Side-chain changes in a nanobody modelled against a DUF2187 domain

The starting design was a 126-residue nanobody, modelled with all three CDR loops against a DUF2187 domain-containing protein from Lactobacillales. All structures and binding effects here were computed, and none was measured.

Target sequence: MVRVFDYEKWQFKKIRVFLNDGTSTVGELLSIDDVADNDVDDALVLDVDGNPNIGRPIYQKDIKSIELAD

Starting nanobody: QVQLVESGGGLVQAGDSLRLSCAASGRTRSTNPMGWFRQALGKEREFVAVIYWSEGRTYYTDSVKGRFTISRDNAKNTVYLQMNSLKPEDTAVYYCARIRAGEPWNLGDPNSYYYWGQGTQVTVSS

A model of the two together, with the target as the first chain:
């Protein structure tokens, strides 16, 4: 099982996230959310829009795997 | 569960400097951004500056670039705003705030911030 806090050193790097539903997304890792702050799950927060002012969370429970992207 | 307490506000003259502090309490592993908004009398809150906890990447509103510097001390769970070359138009209540977790956010949008301090007054006389 993926643990999002294992990826803190990839902050501000472009990553590819494969989801359990068979889809994937690519974006710059902006931050990581602690479940204690949202009561849902730990999450990655990505810039998937090409706009570093906007962060979009992806919950740990939905993630199959993560890799660096070029 | 995060509580924010601002300090360091006051009355100063144009051209002076002032340093604001925002102490965060409560435990979190989140690395989501934390920063400052300000609200002048009769106006809406406006974005001033923000910093990420992990790598310390920063963003500023245009009117403060080159004059204000946001920084952090992770050991003290504290964020600072160094305000140099203060102008009368910088007069406002300054609020510390932290980006909400678990929902899409926009750095410049006050509705994206869930945790807020009670504010500290900064008054710059000419």
């Amino acid at each position: 099982m993926v643990r999002v806090f294992d990826y803190e050193k990839w902050q501000f790097k472009k990553i590819r996230v494969f989801l359990n539903d068979g889809t994937s997304t690519v974006g710059e890792l902006l931050s990581i959310d602690d479940v204690a702050d949202n009561d849902v799950d730990d999450a990655l927060v990505l810039d998937v829009d090409g706009n570093p002012n906007i962060g979009r969370p992806i919950y740990q429970k939905d993630i199959k795997s993560i890799e660096l992207a070029d | 569960q995060v509580q924010l307490v601002e300090s360091g506000g006051g009355l100063v003259q144009a051209g002076d400097s002032l340093r604001l502090s925002c102490a965060a309490s409560g435990r979190t592993r989140s690395t989501n951004p934390m920063g400052w908004f300000r609200q002048a009398l009769g106006k809406e809150r406006e974005f001033v500056a923000v910093i990420y906890w992990s790598e310390g990447r920063t963003y500023y509103t245009d009117s403060v670039k080159g004059r204000f510097t946001i920084s952090r001390d992770n050991a003290k769970n504290t964020v600072y705003l160094q305000m140099n070359s203060l102008k009368p138009e910088d007069t406002a209540v300054y609020y510390c705030a932290r980006i909400r977790a678990g929902e899409p956010w926009n750095l410049g949008d006050p509705n994206s911030y869930y945790y807020w301090g009670q504010g500290t007054q900064v008054t710059v006389s000419s």

Numbering ran sequentially along each chain, without an antibody scheme. CDR1 lay against an acidic stretch of the target around Asp34 and Asp37, while CDR2 covered target Gln11 and Phe12. CDR3 reached from target Asp33 to the target loop around Asn53 and Gly55, where binder Trp105 and Leu107 made backbone hydrogen bonds. A script made each candidate from the best design so far, the incumbent, against which it was then judged.

The first candidate combined p.Arg29Val, p.Glu55Lys and p.Tyr115His. Arg29 had rested on target Phe5 and formed salt bridges with target Asp34 and Asp42, Glu55 had touched target Gln11 and Phe12, and Tyr115 had grazed target Asp37. Per the model, the combination probably impaired recognition. Val29 hardly reached target Asp34, Lys55 stayed on target Phe12, and His115 had no stable partner. Lost charge pairing was a plausible cause, though the changes could not be separated.

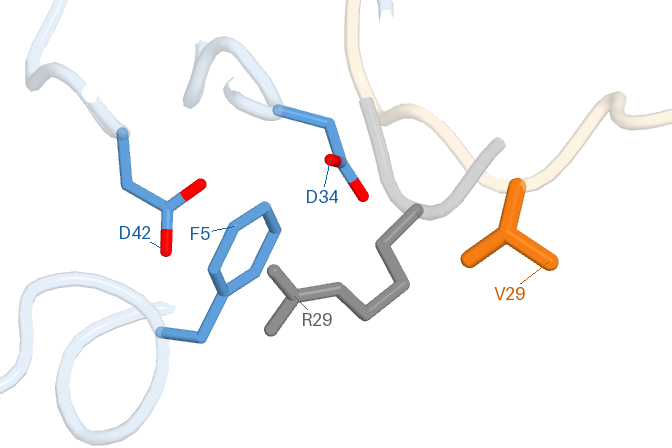
The p.Arg29Val site, with the old side chain gray, the new one orange, and target Phe5, Asp34 and Asp42 blue. Only one of the repeated predictions is pictured each time, with dashes for its possible hydrogen bonds; only those that persist from model to model count as bonds in the text.

Next, p.Arg29Tyr alone replaced the same salt-bridging arginine. It probably left the modelled binder holding the target less tightly. Tyrosine kept the contact with target Phe5 and the backbone hydrogen bond to target Asp34, but the salt bridges vanished, suggesting that positive charge mattered beside these carboxylates.

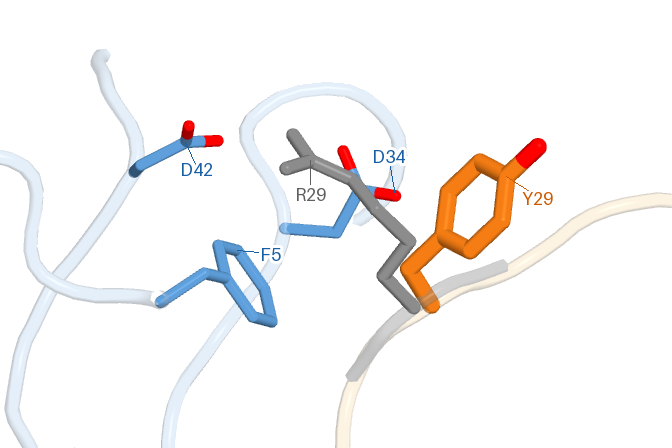
The p.Arg29Tyr site with target Phe5, Asp34 and Asp42.

The change p.Thr31Ile replaced a CDR1 threonine whose hydroxyl and backbone both hydrogen-bonded to the backbone of target Ile32. With isoleucine there, affinity was predicted to fall. The backbone pairing survived and the new side chain lay against target Ser31 and Ile32, but that packing apparently did not repay the missing hydroxyl.

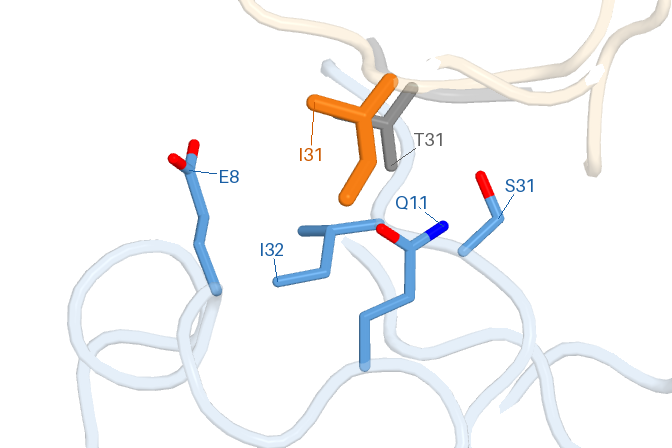
The p.Thr31Ile site with target Glu8, Gln11, Ser31 and Ile32.

Another candidate joined p.Ser30Asn, p.Gly102Leu and p.Tyr114Arg. Ser30 had hydrogen-bonded to target Asp34 and Asp37, the Gly102 backbone to target Asp33 and Tyr59, and Tyr114 had lacked a steady contact. This variant was expected to bind more tightly, and it became the incumbent. Asn30 kept a bond to target Asp37, Leu102 only brushed the target, and Arg114 formed a salt bridge with target Asp39 and a hydrogen bond to the target Asp37 backbone. A new cation at the acidic stretch was an attractive explanation, but no change was tested alone.

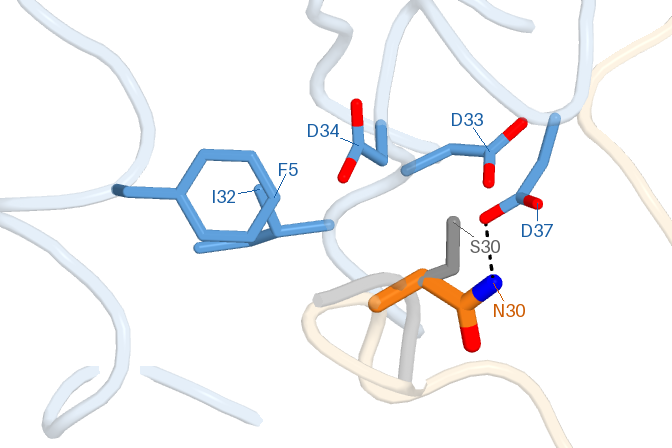
The p.Ser30Asn site with target Phe5, Ile32, Asp33, Asp34 and Asp37.

In CDR3, p.Glu103Gly replaced a glutamate that had paired with target Arg56 and leaned on target Pro57. The modelled complex suggested tighter binding, and the change was carried forward. The glycine backbone hydrogen-bonded to target Tyr59, while binder Arg100 and Ala101 settled against target Asn38 and Pro57, respectively. Extra backbone freedom, or less negative charge near an acidic target, may have outweighed the lost salt bridge.

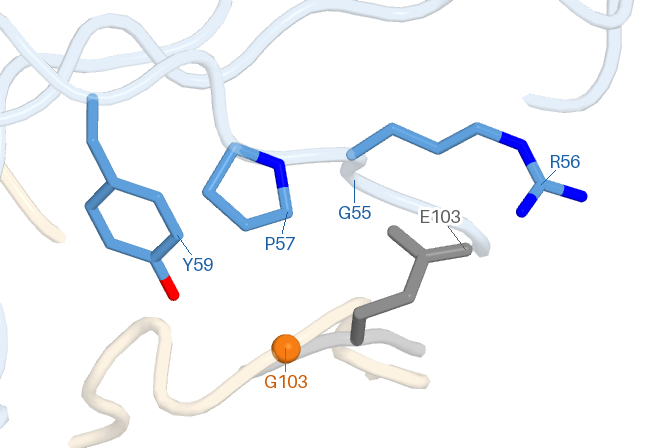
The p.Glu103Gly site with target Gly55, Arg56, Pro57 and Tyr59.

In CDR2, p.Tyr52Asn exchanged a ring that had lain against target Phe12 and Leu30. It was computed to be a strongly affinity-reducing change. Asn52 still touched target Phe12 and bonded to the target Leu30 backbone, while CDR1 contacts shifted. A small amide probably covered this hydrophobic patch poorly.

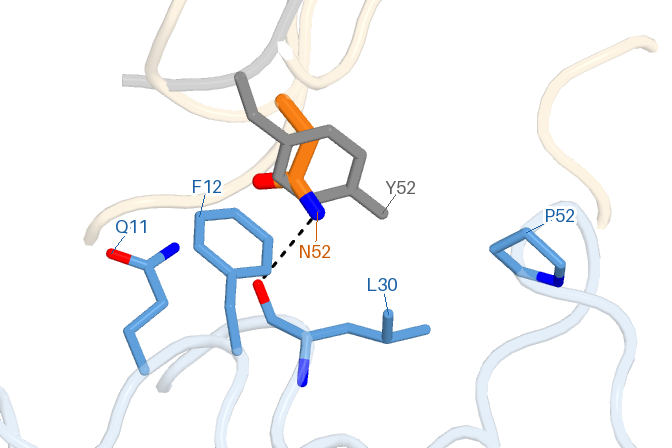
The p.Tyr52Asn site with target Gln11, Phe12, Leu30 and Pro52.

The change p.Ile99Pro altered a CDR3 residue with no consistent target contact. It probably left the binder gripping more tightly in the model, and it joined the incumbent. Pro99 only grazed target Asp33, but CDR1 rearranged: binder Arg27 paired with target Asp34 and Asp37, binder Arg29 moved from target Phe5 and Asp34 to Glu8, and binder Thr28 lost its bond to target Asp37. Proline restricts the backbone, so the benefit may have come indirectly through loop shape.

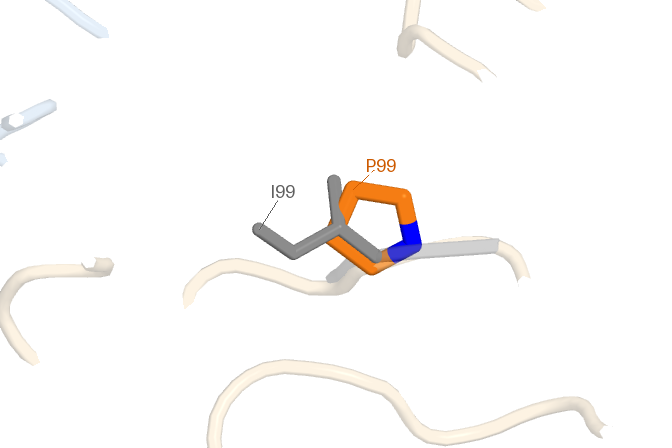
The p.Ile99Pro site, with no target residue near enough to draw.

With p.Leu107Ile, the residue at issue had nestled against target Asn53 and paired with its backbone. Given the isomer, the binder's predicted affinity dropped. Both interactions persisted, so the contacts did not explain the result, although branching nearer the backbone might have fitted less comfortably.

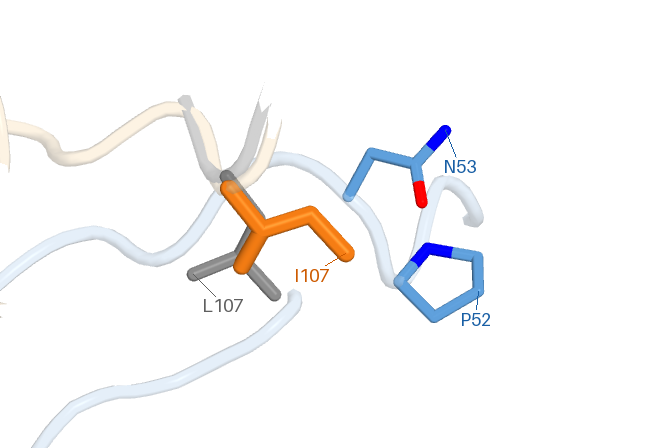
The p.Leu107Ile site with target Pro52 and Asn53.

The change p.Tyr59His concerned the binder's own Tyr59, in CDR2, which had rested on target Pro52. One would have expected this variant to bind about as tightly as the incumbent, which stayed in place. Histidine touched and hydrogen-bonded to target Asn53 instead, apparently an even trade.

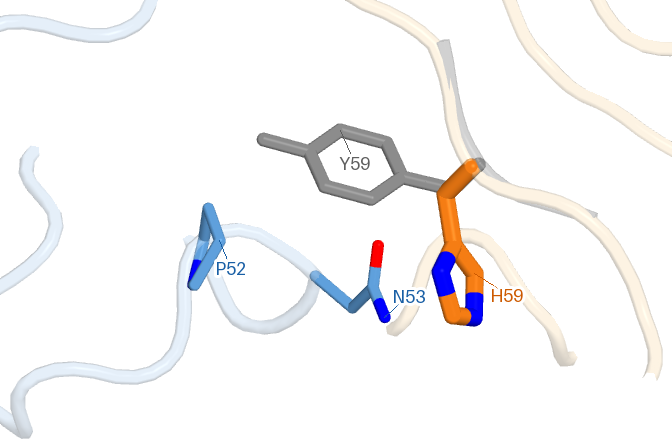
The p.Tyr59His site with target Pro52 and Asn53.

At the same position, p.Tyr59Lys swapped the ring on target Pro52 for a flexible cation. Modelling suggested that this loosened binding greatly. The lysine could not be placed reliably, so its contacts offered no explanation; alongside histidine, it hinted at a preference for a ring.

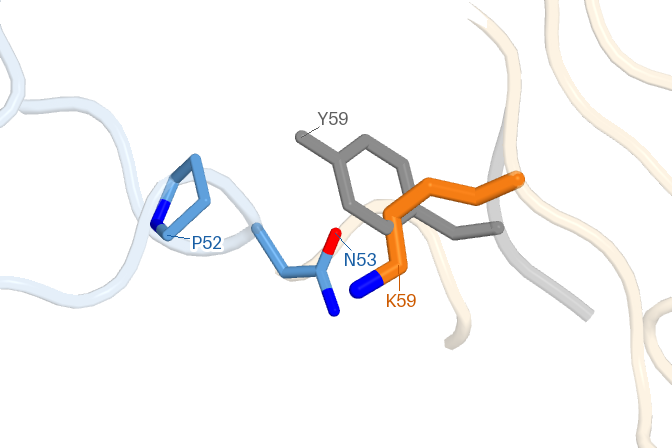
The p.Tyr59Lys site with target Pro52 and Asn53.

One candidate brought together p.Thr31Leu, p.Arg57Ala and p.Tyr59Ile. Thr31 by then sat among target Glu8, Gln11 and Ser31, its hydroxyl bonding to target Ser31 and Ile32. Arg57 had touched target Phe12 and paired with target Glu28, and binder Tyr59 had met target Pro52. Per the model, recognition was probably severely impaired. Leu31 lacked the hydroxyl bonds, Ala57 kept target Phe12 but lost the salt bridge, and Ile59 shifted to target Asn53. Any of these could have contributed.

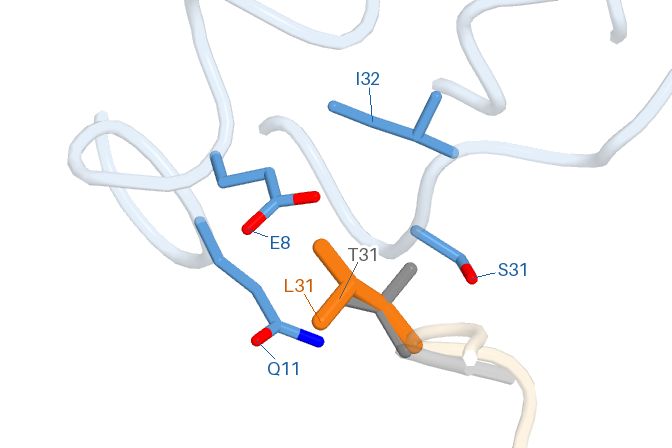
The p.Thr31Leu site with target Glu8, Gln11, Ser31 and Ile32.

The change p.Glu55Ile replaced a CDR2 glutamate lying against target Phe12. It probably left predicted binding about as tight as before, and it was not adopted. Isoleucine touched the same ring, and binder Ser54 gained a hydrogen bond to target Gln11. The position seemed to supply packing without needing a charge.

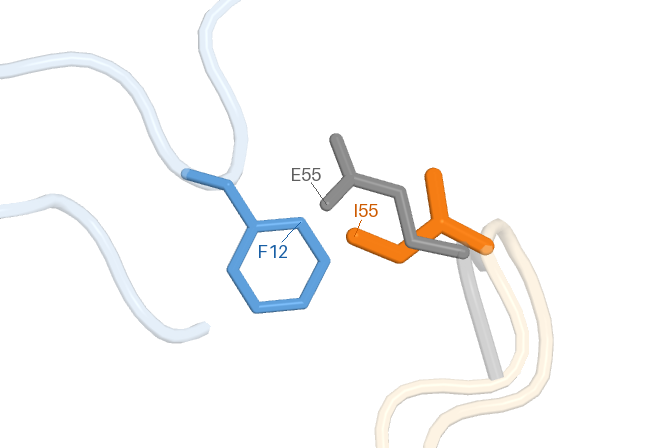
The p.Glu55Ile site with target Phe12.

Then came p.Arg57Val, p.Leu107Val and p.Tyr115His together. Arg57 had engaged target Phe12 and Glu28, Leu107 had held target Asn53, and Tyr115 by then both touched and hydrogen-bonded to target Asp37. With all three, affinity was predicted to fall steeply. Val57 had no lasting contact, whereas Val107 kept its interactions and His115 its hydrogen bond. Losing Arg57 was the most visible suspect, but CDR1 salt bridges also shifted, and the blame could not be assigned.

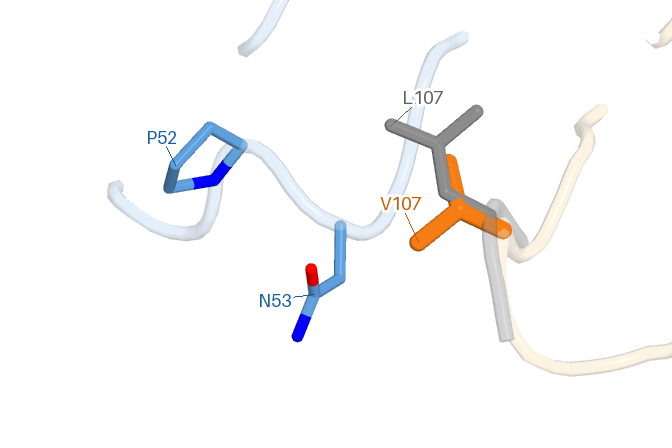
The p.Leu107Val site with target Pro52 and Asn53.

The change p.Thr31Asn put an amide where the hydroxyl had bonded to target Ser31 and Ile32. This variant was expected to bind more weakly than the incumbent. Asn31 retained only a backbone hydrogen bond to target Ser31. Polarity alone seemed insufficient; the site probably suited threonine's compact pairing of hydroxyl and methyl.

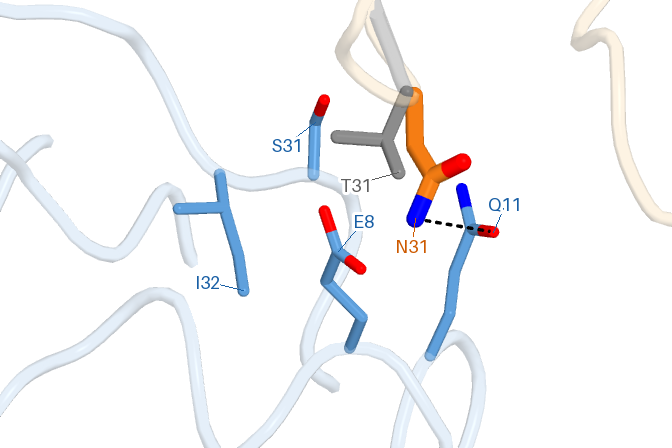
The p.Thr31Asn site with target Glu8, Gln11, Ser31 and Ile32.

Another candidate carried p.Thr31Asp, p.Ala101Gly and p.Tyr115Arg. Thr31 had occupied its niche beside target Glu8, Ala101 had pressed on target Asp33 and Pro57, and Tyr115 had held target Asp37. In the modelled complex, the set was sharply affinity-reducing. Asp31 put a negative charge near target Glu8, Gly101 kept its backbone bonds but lost its packing, and Arg115 paired with target Asp37. Repulsion and lost packing may have outweighed the new salt bridge, though none was isolated.

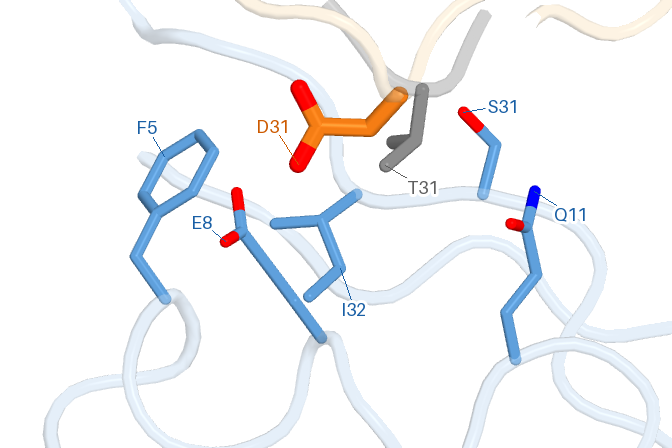
The p.Thr31Asp site with target Phe5, Glu8, Gln11, Ser31 and Ile32.

The change p.Leu107Lys revisited the leucine against target Asn53. The modelled complex pointed to much looser binding. Lysine kept the old contacts and added a hydrogen bond to target Asn53, yet binder Thr31 lost contacts with target Gln11 and Ser31 while gaining others. The local contacts did not explain the drop; a shifted pose or the cost of partly burying a charge might have.

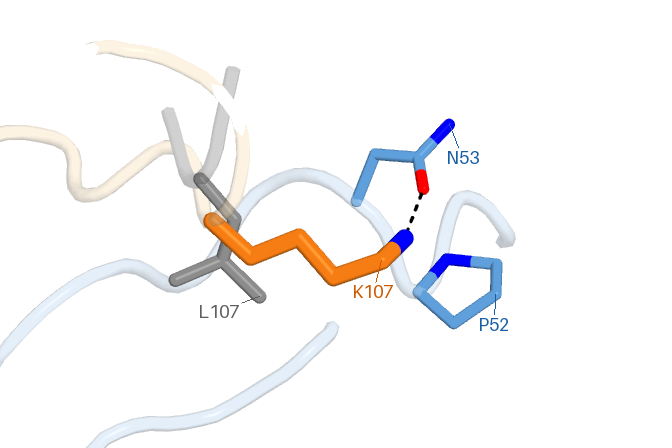
The p.Leu107Lys site with target Pro52 and Asn53.

With p.Arg57Lys, a different cation replaced the arginine that had spanned target Phe12 and Glu28. According to the model, this probably weakened recognition. Lysine still touched target Phe12 but made no salt bridge, suggesting that reaching target Glu28 took arginine's longer side chain and broad guanidinium group.

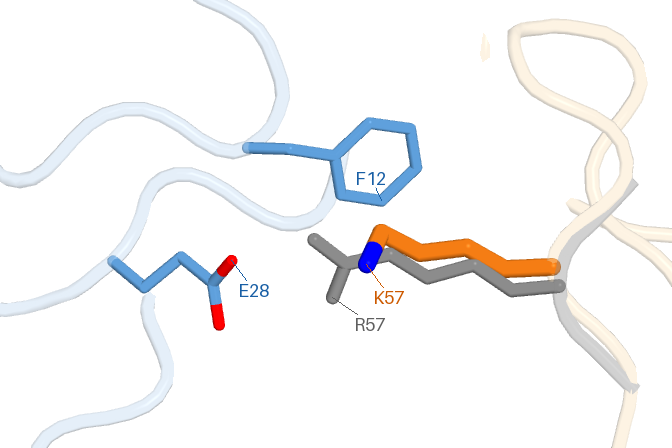
The p.Arg57Lys site with target Phe12 and Glu28.

The change p.Tyr52His substituted another ring for the tyrosine on target Phe12. It probably left the modelled binder attached less tightly. Histidine kept that contact, while binder Thr31 lost its packing against target Ser31. Taken with the larger penalty for asparagine on an earlier incumbent, this suggested that a large aromatic surface suited the position.

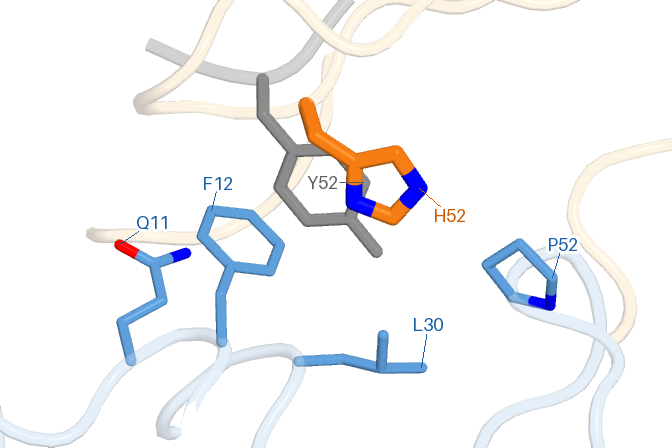
The p.Tyr52His site with target Gln11, Phe12, Leu30 and Pro52.

The best design overall carried p.Ser30Asn, p.Ile99Pro, p.Gly102Leu, p.Glu103Gly and p.Tyr114Arg. It was predicted to bind far better than the start, with a confidently modelled interface.

Final nanobody: QVQLVESGGGLVQAGDSLRLSCAASGRTRNTNPMGWFRQALGKEREFVAVIYWSEGRTYYTDSVKGRFTISRDNAKNTVYLQMNSLKPEDTAVYYCARPRALGPWNLGDPNSYRYWGQGTQVTVSS

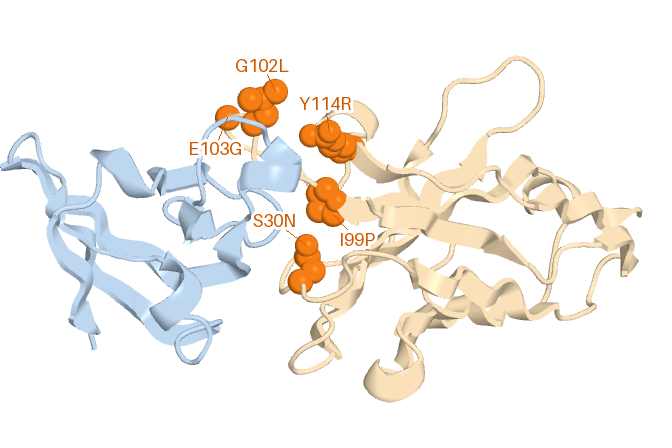
The whole final complex, with the target pale blue, the binder pale orange, and side chains differing from the start as orange spheres.

Overall, the predictions favored arginines facing the target's acidic residues: binder Arg27, Arg98 and Arg114 along target Asp34, Asp37 and Asp39, binder Arg29 at target Glu8, and binder Arg57 at target Glu28. They also favored threonine at binder position 31, tyrosine at 52 against target Phe12, a ring at binder 59, and leucine at binder 107 beside target Asn53. In CDR3 they preferred Pro99 and Gly103, probably for loop shape. Binder Trp105 remained against target Val45 and Gly55 but was never varied, while binder position 55 accepted isoleucine in place of glutamate.

The predictions argued against removing the binder's arginines at 29 or 57, shrinking its ring at 52, replacing its Thr31, or putting lysine at its positions 59 or 107. Even on this acidic target, positive charge seemed to be favored only where it could reach a carboxylate.